# A nanobody against a Nitunavirus SRCR domain-containing protein

The target was an SRCR domain-containing protein from Nitunavirus, possibly just one domain of it. The site lay on helices, where aromatic and aliphatic side chains mixed with charged ones. The binder was a nanobody of 124 residues. Nobody measured binding here: every structure and outcome came from prediction.

Target sequence: MDKLKEIEIIKVAMFNYLTNQEETLRLLQESGKDASGLIEWRRDTADVYSKVCEKYWNLKWQRDEESEEDTV

Starting nanobody: QVQLQESGGGLVQAGGSLKLSCTASGLTGRIMRMGWFRQIARKKREFVASIAALVGSTNYLDSVKGRFIISRDDAKNTLYLQMNSLKPEDTAVYYCAAEVLLINYGTPSIEFYWGQGTQVTVSS

Modelled complex:
Amino acid sequence: MDKLKEIEIIKVAMFNYLTNQEETLRLLQESGKDASGLIEWRRDTADVYSKVCEKYWNLKWQRDEESEEDTV
Amino acid sequence: QVQLQESGGGLVQAGGSLKLSCTASGLTGRIMRMGWFRQIARKKREFVASIAALVGSTNYLDSVKGRFIISRDDAKNTLYLQMNSLKPEDTAVYYCAAEVLLINYGTPSIEFYWGQGTQVTVSS
């Protein structure tokens, strides 16, 4: 019950962070500044986000459908 | 109102290819992820593939890896599924799904939308 909401909050927060990173990258690259550090950091952020998204999908689409039927 | 419209289904011989499309319209928020599910008669709907907005990361059902390719055109809000090396067990109704982030007076919510489905039939 709290697990799905916990993951949802994290997912939304990371989505917004990835959006902010994208805008920062654009500004650095347009100004000719070195963006290599943020590119690497964003790659790691995206990997964590993908794991959060996978947990969210499993809870929302597959496990909730089967588990709730079994426990009710 | 958000609507998803699939196209590209049909009848194809085993080993053949199809490309499914899904266009989102009436968006009231930001797409976080889109994907495809399929349903074989008398079975529950199963996940096939998904792709994240912003980062483009993909996930696939194991049995379709290497055969199906999901992609998205962000400018057109259109999702694609290229299905190659089709097998009779891929026969199903394929549903487009979208995960949309809405903000209601500062409160976020994740809403899910489904298309009506498109039939894919693979003959042996």

Residues are numbered sequentially along each chain, not by an antibody scheme. Each candidate was made from the current lead, the best design up to that point, and compared with it. Substitutions always belong to the binder.

## Around target Lys11

We began in CDR1 with M32E, which came out far behind in the prediction. Met32 had rested against target Lys11 and Phe15, and with glutamate there the nanobody had no reliable placement. A charge was probably costly beside that aromatic ring, even with a lysine nearby.

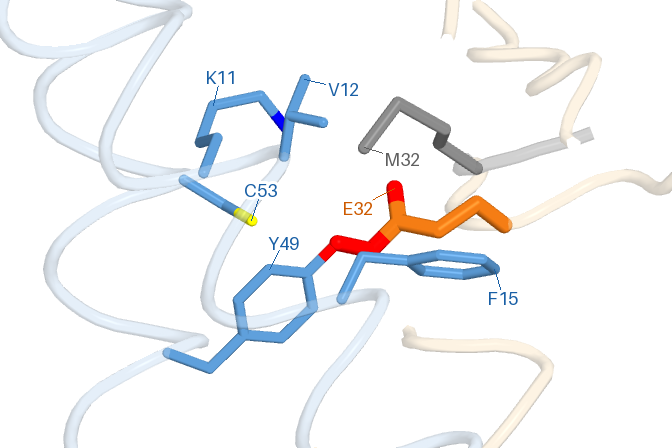
Substitution M32E near target Lys11, Val12 and Phe15, with the old side chain gray, the new one orange and target residues blue. Here and below, any dashes link polar atoms that lie close in one sampled model; the description keeps to bonds found in a majority of the models.

Pairing R33D in CDR1 with F112I in CDR3 left the modelled interaction about unchanged. Aspartate replaced a like-charge encounter with target Lys11 by a salt bridge, but binder Glu99 lost its own bridge to that lysine and paired with target Lys60. Ile112 kept target Trp61 while giving up Tyr56 and Lys60. Gains and losses may have cancelled.

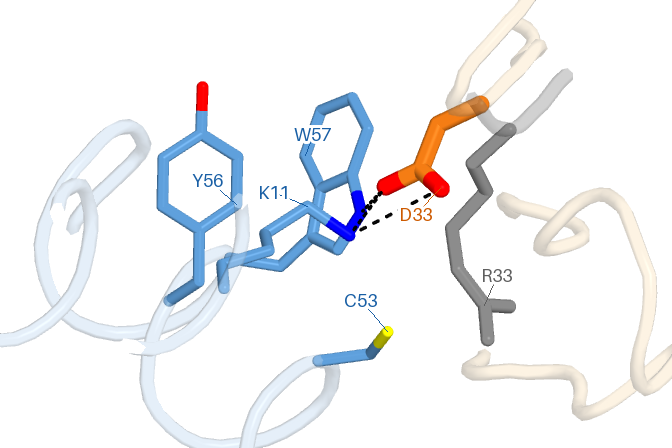
Substitution R33D with target Lys11, Cys53, Tyr56 and Trp57.

R33N alone also finished level with the current lead. Asparagine still touched target Trp57 and removed the positive charge near Lys11, so relieving that repulsion was apparently not enough.

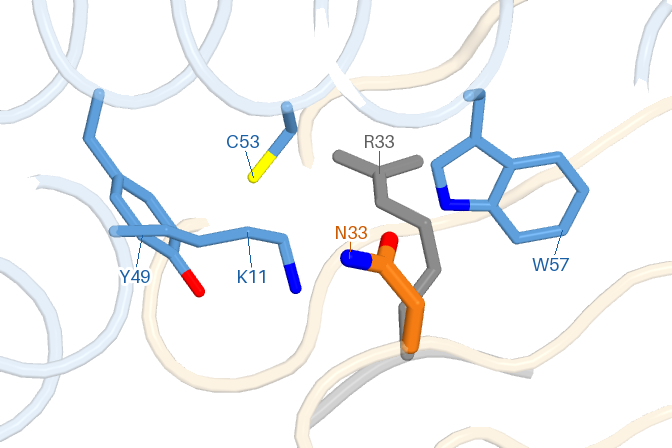
Substitution R33N with target Lys11, Tyr49, Cys53 and Trp57.

## CDR2 and CDR3 along the helices

S57Q in CDR2, together with I110L in CDR3, made little difference to the prediction. Gln57 leaned on target Ser50, where the serine had formed a hydrogen bond. Leu110 retained target Glu8 and Val12 but let go of Lys11 and Tyr56. These contacts seemed to tolerate some change.

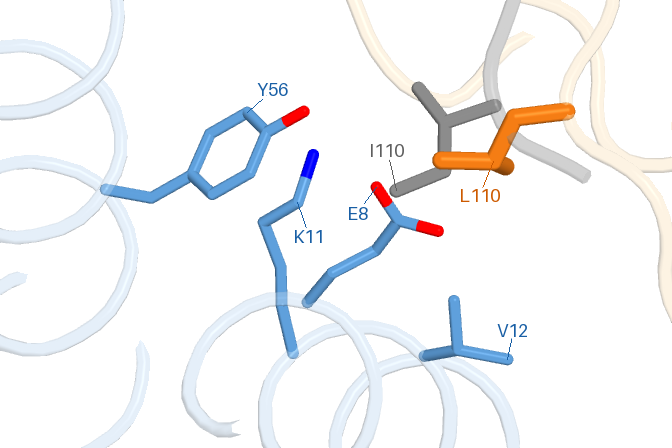
Substitution I110L with target Glu8, Lys11, Val12 and Tyr56.

The candidate carrying I103Y and I110V, both in CDR3, came out ahead in the prediction and became the current lead. Ile103 had made no lasting contact, whereas tyrosine, with its long reach and polar tip, hydrogen-bonded to target Asn16. The smaller Val110 touched only target Glu8. Elsewhere, binder Met32 gained target Val12, and binder Glu99 hydrogen-bonded to target Trp57. The Asn16 bond was a plausible contributor, but neither substitution was tested alone.

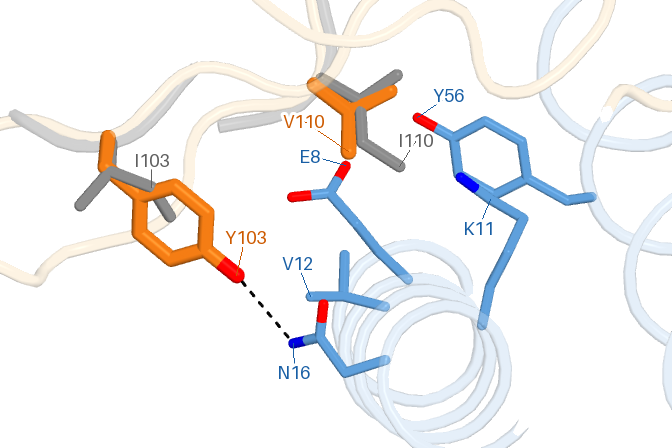
Substitutions I110V and I103Y with target Glu8, Lys11, Val12, Asn16 and Tyr56.

With S50M and N59Y in CDR2, the modelled interaction got weaker. Met50 lay against target Trp57 just as the serine had, and Tyr59, like the asparagine, only grazed target Glu54. The extra bulk bought no new partner, and binder Met32 slipped off target Val12.

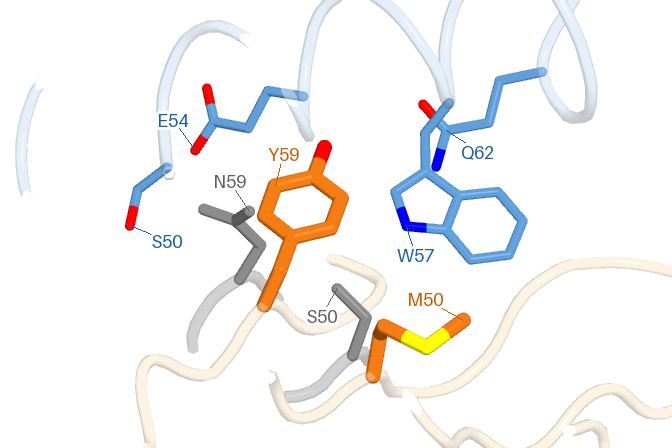
Substitutions N59Y and S50M with target Ser50, Glu54, Trp57 and Gln62.

## The Phe15 patch and its surroundings

M32I was predicted to bind more weakly. Methionine had spanned target Lys11, Val12 and Phe15, while isoleucine reached only Phe15. Being hydrophobic was evidently insufficient, and a long, flexible chain probably fitted better than a branched one.

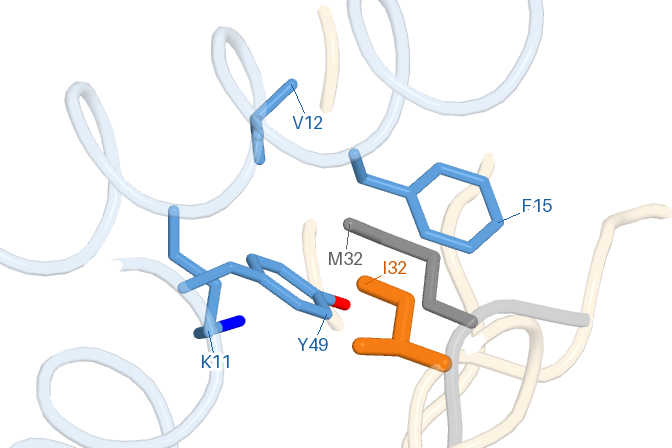
Substitution M32I with target Lys11, Val12, Phe15 and Tyr49.

Combining R30F in CDR1 with V110Y in CDR3 put the candidate far behind in the prediction. Arg30 had covered target Phe15 and Thr19 and hydrogen-bonded to the threonine, while Val110 had sat against target Glu8. No trustworthy pose emerged with the aromatic rings, so the blame could not be divided.

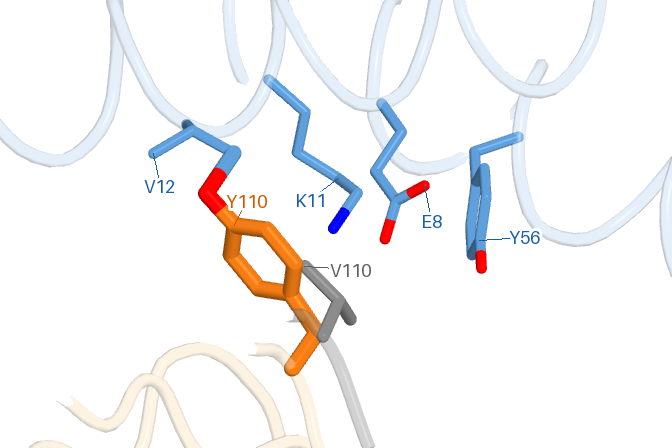
Substitution V110Y with target Glu8, Lys11, Val12 and Tyr56.

On its own, R30Y weakened the modelled interaction. Tyrosine stayed on target Phe15 but lost Thr19 entirely, hydrogen bond included. Arginine likely suited this spot because its aliphatic stem could lie on a ring while its polar end reached further.

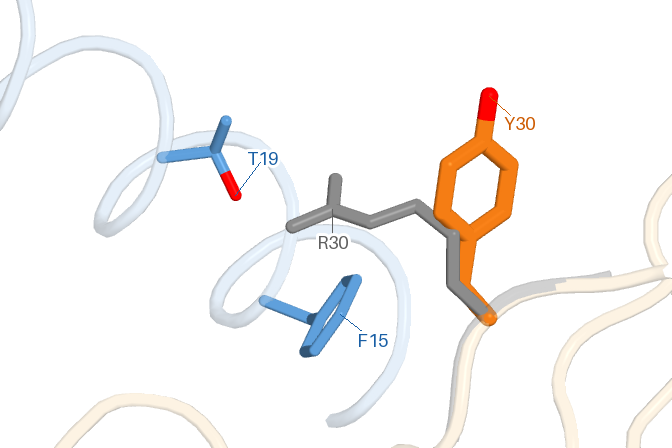
Substitution R30Y with target Phe15 and Thr19.

A candidate with M32L in CDR1 and V55A in CDR2 was predicted to bind much more weakly. Leu32, like isoleucine before it, held only target Phe15. Val55 had nestled among target Leu18, Ala46 and Tyr49, whereas alanine merely brushed Ala46. Binder Arg30 also lost its hydrogen bond to target Thr19. Thinning both hydrophobic contacts at once could explain the size of the drop.

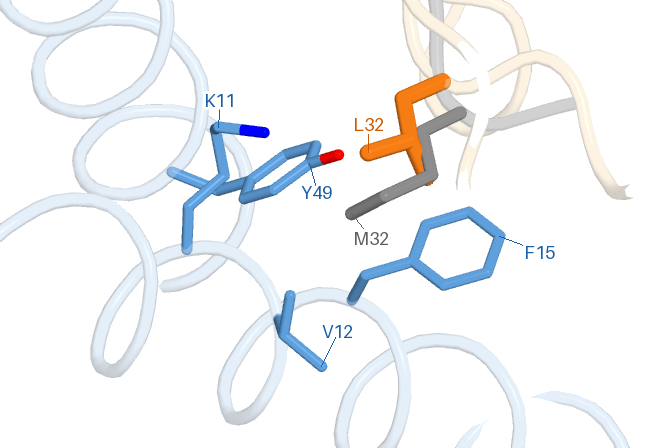
Substitution M32L with target Lys11, Val12, Phe15 and Tyr49.

## From target Trp57 to Ala46

E99M, in CDR3, fell far behind in the prediction. Glu99 had formed a salt bridge with target Lys11 and had both hydrogen-bonded to and rested on target Trp57. The methionine version found no dependable pose, leaving no new contacts from which to read a cause.

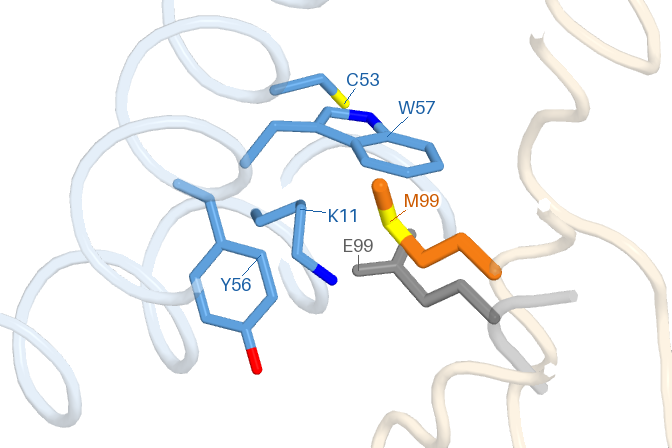
Substitution E99M with target Lys11, Cys53, Tyr56 and Trp57.

Back in CDR2, the modelled interaction got weaker with V55P. Proline kept target Ala46 but missed Leu18 and Tyr49. Its ring folds back onto the backbone and presumably could not fill the space as valine's branches had.

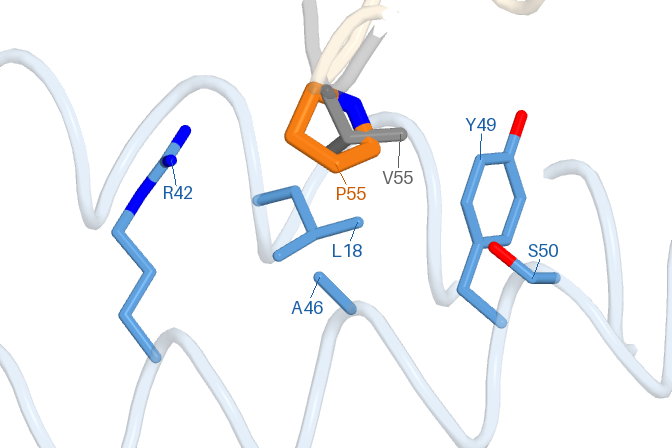
Substitution V55P with target Leu18, Arg42, Ala46, Tyr49 and Ser50.

V55G, accompanied by L101S in CDR3, also came out behind in the prediction. Glycine made no persistent contact, and Ser101 kept target Phe15 while losing the Val12 contact that leucine had supplied. A new hydrogen bond from binder Asn59 to target Glu54 apparently could not make up for the missing hydrophobic surface.

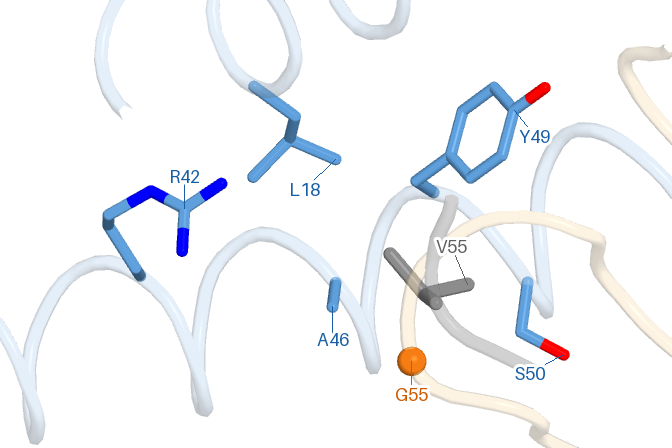
Substitution V55G with target Leu18, Arg42, Ala46, Tyr49 and Ser50.

## Target Cys53 and the tryptophans

For R33Y with L101E, the prediction was weaker binding. Tyr33 added target Cys53 to the Trp57 contact that arginine had made. Glu101 stayed on target Phe15 and hydrogen-bonded to Asn16, but lost Val12. Binder Arg30 moved its hydrogen bond from target Thr19 to Asn16. Putting a charge on the hydrophobic patch may have hurt, although the tyrosine could also have contributed.

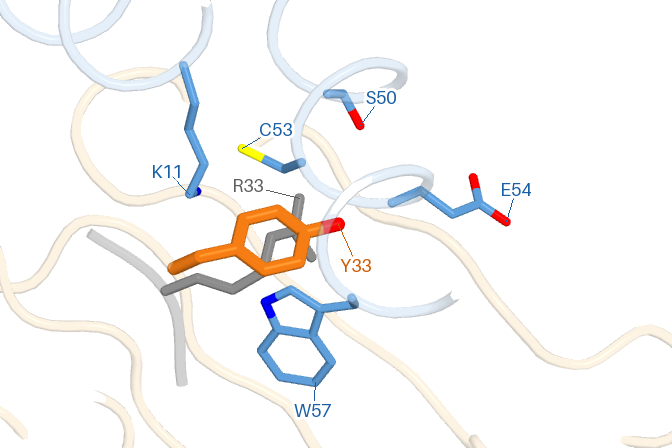
Substitution R33Y with target Lys11, Ser50, Cys53, Glu54 and Trp57.

R33Q, with T107I in CDR3, strengthened the modelled interaction, and both were carried into the current lead. Glutamine kept target Trp57, settled against Cys53 and hydrogen-bonded to that cysteine's backbone. Being longer than asparagine may have let it make this bond. Neither threonine nor isoleucine at 107 held a steady contact, which made Gln33 the likelier contributor, though no candidate separated them.

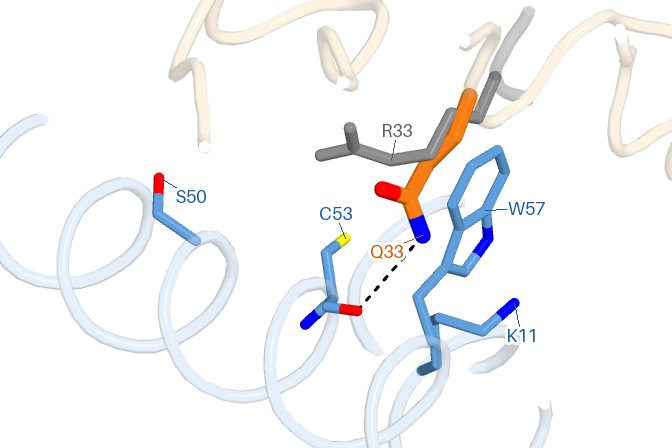
Substitution R33Q with target Lys11, Ser50, Cys53 and Trp57.

The pair G35P, in CDR1, and P108S, in CDR3, came out far behind in the prediction. Pro35 pressed on target Trp57, which glycine had only skimmed, and Ser108 lost proline's light touch on target Val12. Binder Gln33 lost its backbone hydrogen bond as well. Exchanging glycine or proline changes backbone freedom, so either substitution might have disturbed the loops.

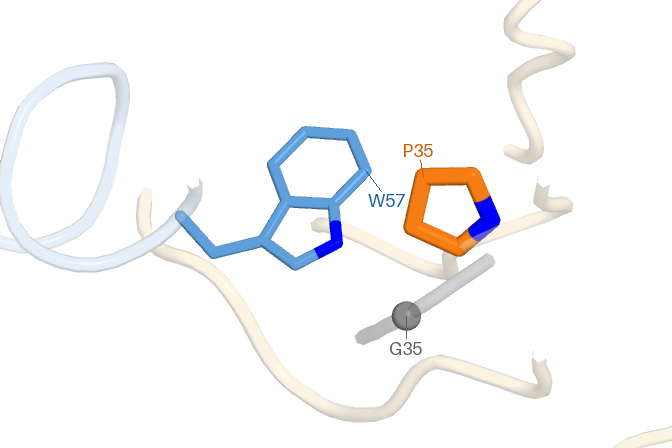
Substitution G35P with target Trp57.

E99L was predicted to bind more tightly and joined the current lead. Leucine gave up the salt bridge to target Lys11 but stayed against Tyr56 and Trp57. Binder Gln33 now hydrogen-bonded to that lysine, binder Ala52 met target Cys53, and binder Glu111 formed a salt bridge with target Lys60. Leucine's branched shape may have suited the aromatic pair. Hydrophobicity alone could not be the reason, given methionine's result on an earlier lead without Gln33 and Ile107, and the contacts did not explain the contrast.

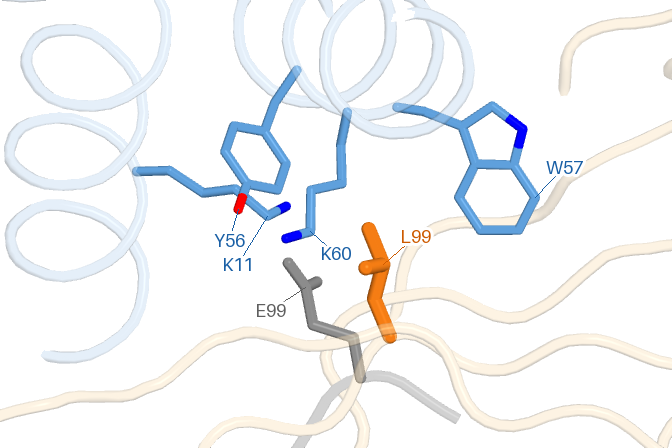
Substitution E99L with target Lys11, Tyr56, Trp57 and Lys60.

With F112I alone, the modelled interaction got weaker. Phe112 had lain across target Trp57, Lys60 and Trp61. Isoleucine touched Lys60 and Asp64 but neither tryptophan, and the salt bridge from binder Glu111 disappeared. The ring seemed valuable here, and its loss may have been masked in the earlier pairing with R33D, where isoleucine still reached Trp61.

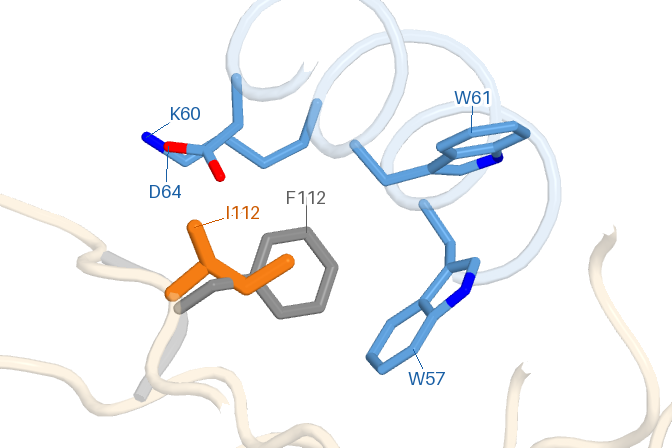
Substitution F112I with target Trp57, Lys60, Trp61 and Asp64.

## The whole interface

The best design overall was the E99L candidate, carrying R33Q, E99L, I103Y, T107I and I110V. It came out far ahead of the starting nanobody in the prediction, with a confidently modelled interface.

Its sequence: QVQLQESGGGLVQAGGSLKLSCTASGLTGRIMQMGWFRQIARKKREFVASIAALVGSTNYLDSVKGRFIISRDDAKNTLYLQMNSLKPEDTAVYYCAALVLLYNYGIPSVEFYWGQGTQVTVSS

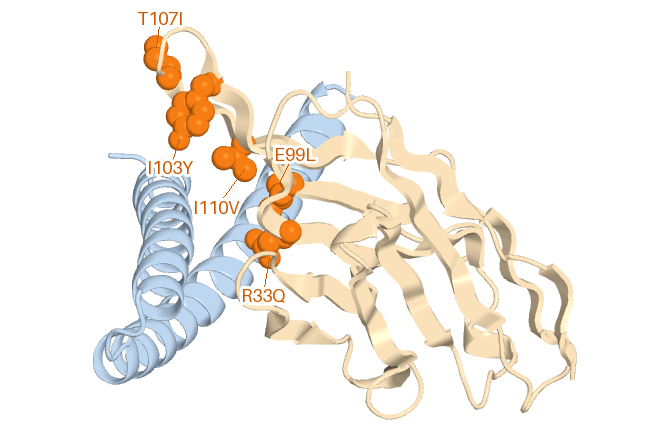
The final complex, with the target pale blue, the binder pale orange and side chains that differ from the start as orange spheres.

So what did this target want? The predictions favored well-fitted hydrophobic cover over its aromatic residues. Around target Val12 and Phe15, that meant a long, flexible methionine at binder position 32 and probably leucine at 101, with arginine at 30 reaching on to Thr19. Target Ala46 and Tyr49 suited valine at 55. Across target Tyr56, Trp57 and Trp61, the favored side chains were leucine at 99 and phenylalanine at 112, supported by the binder's framework residues Phe37, Phe47 and Trp114, which were never varied.

Among polar partners, the predictions favored designs with glutamine at 33, linking target Lys11 to the Cys53 backbone, and tyrosine at 103, reaching target Asn16, though each arrived with another substitution. They went against charge or branching at 32, aromatic rings at 30, proline or smaller residues at 55, methionine at 99, and the combination of G35P with P108S. A salt bridge to target Lys11 was optional in these models, where the shape of a side chain appeared to count as much as its chemical class.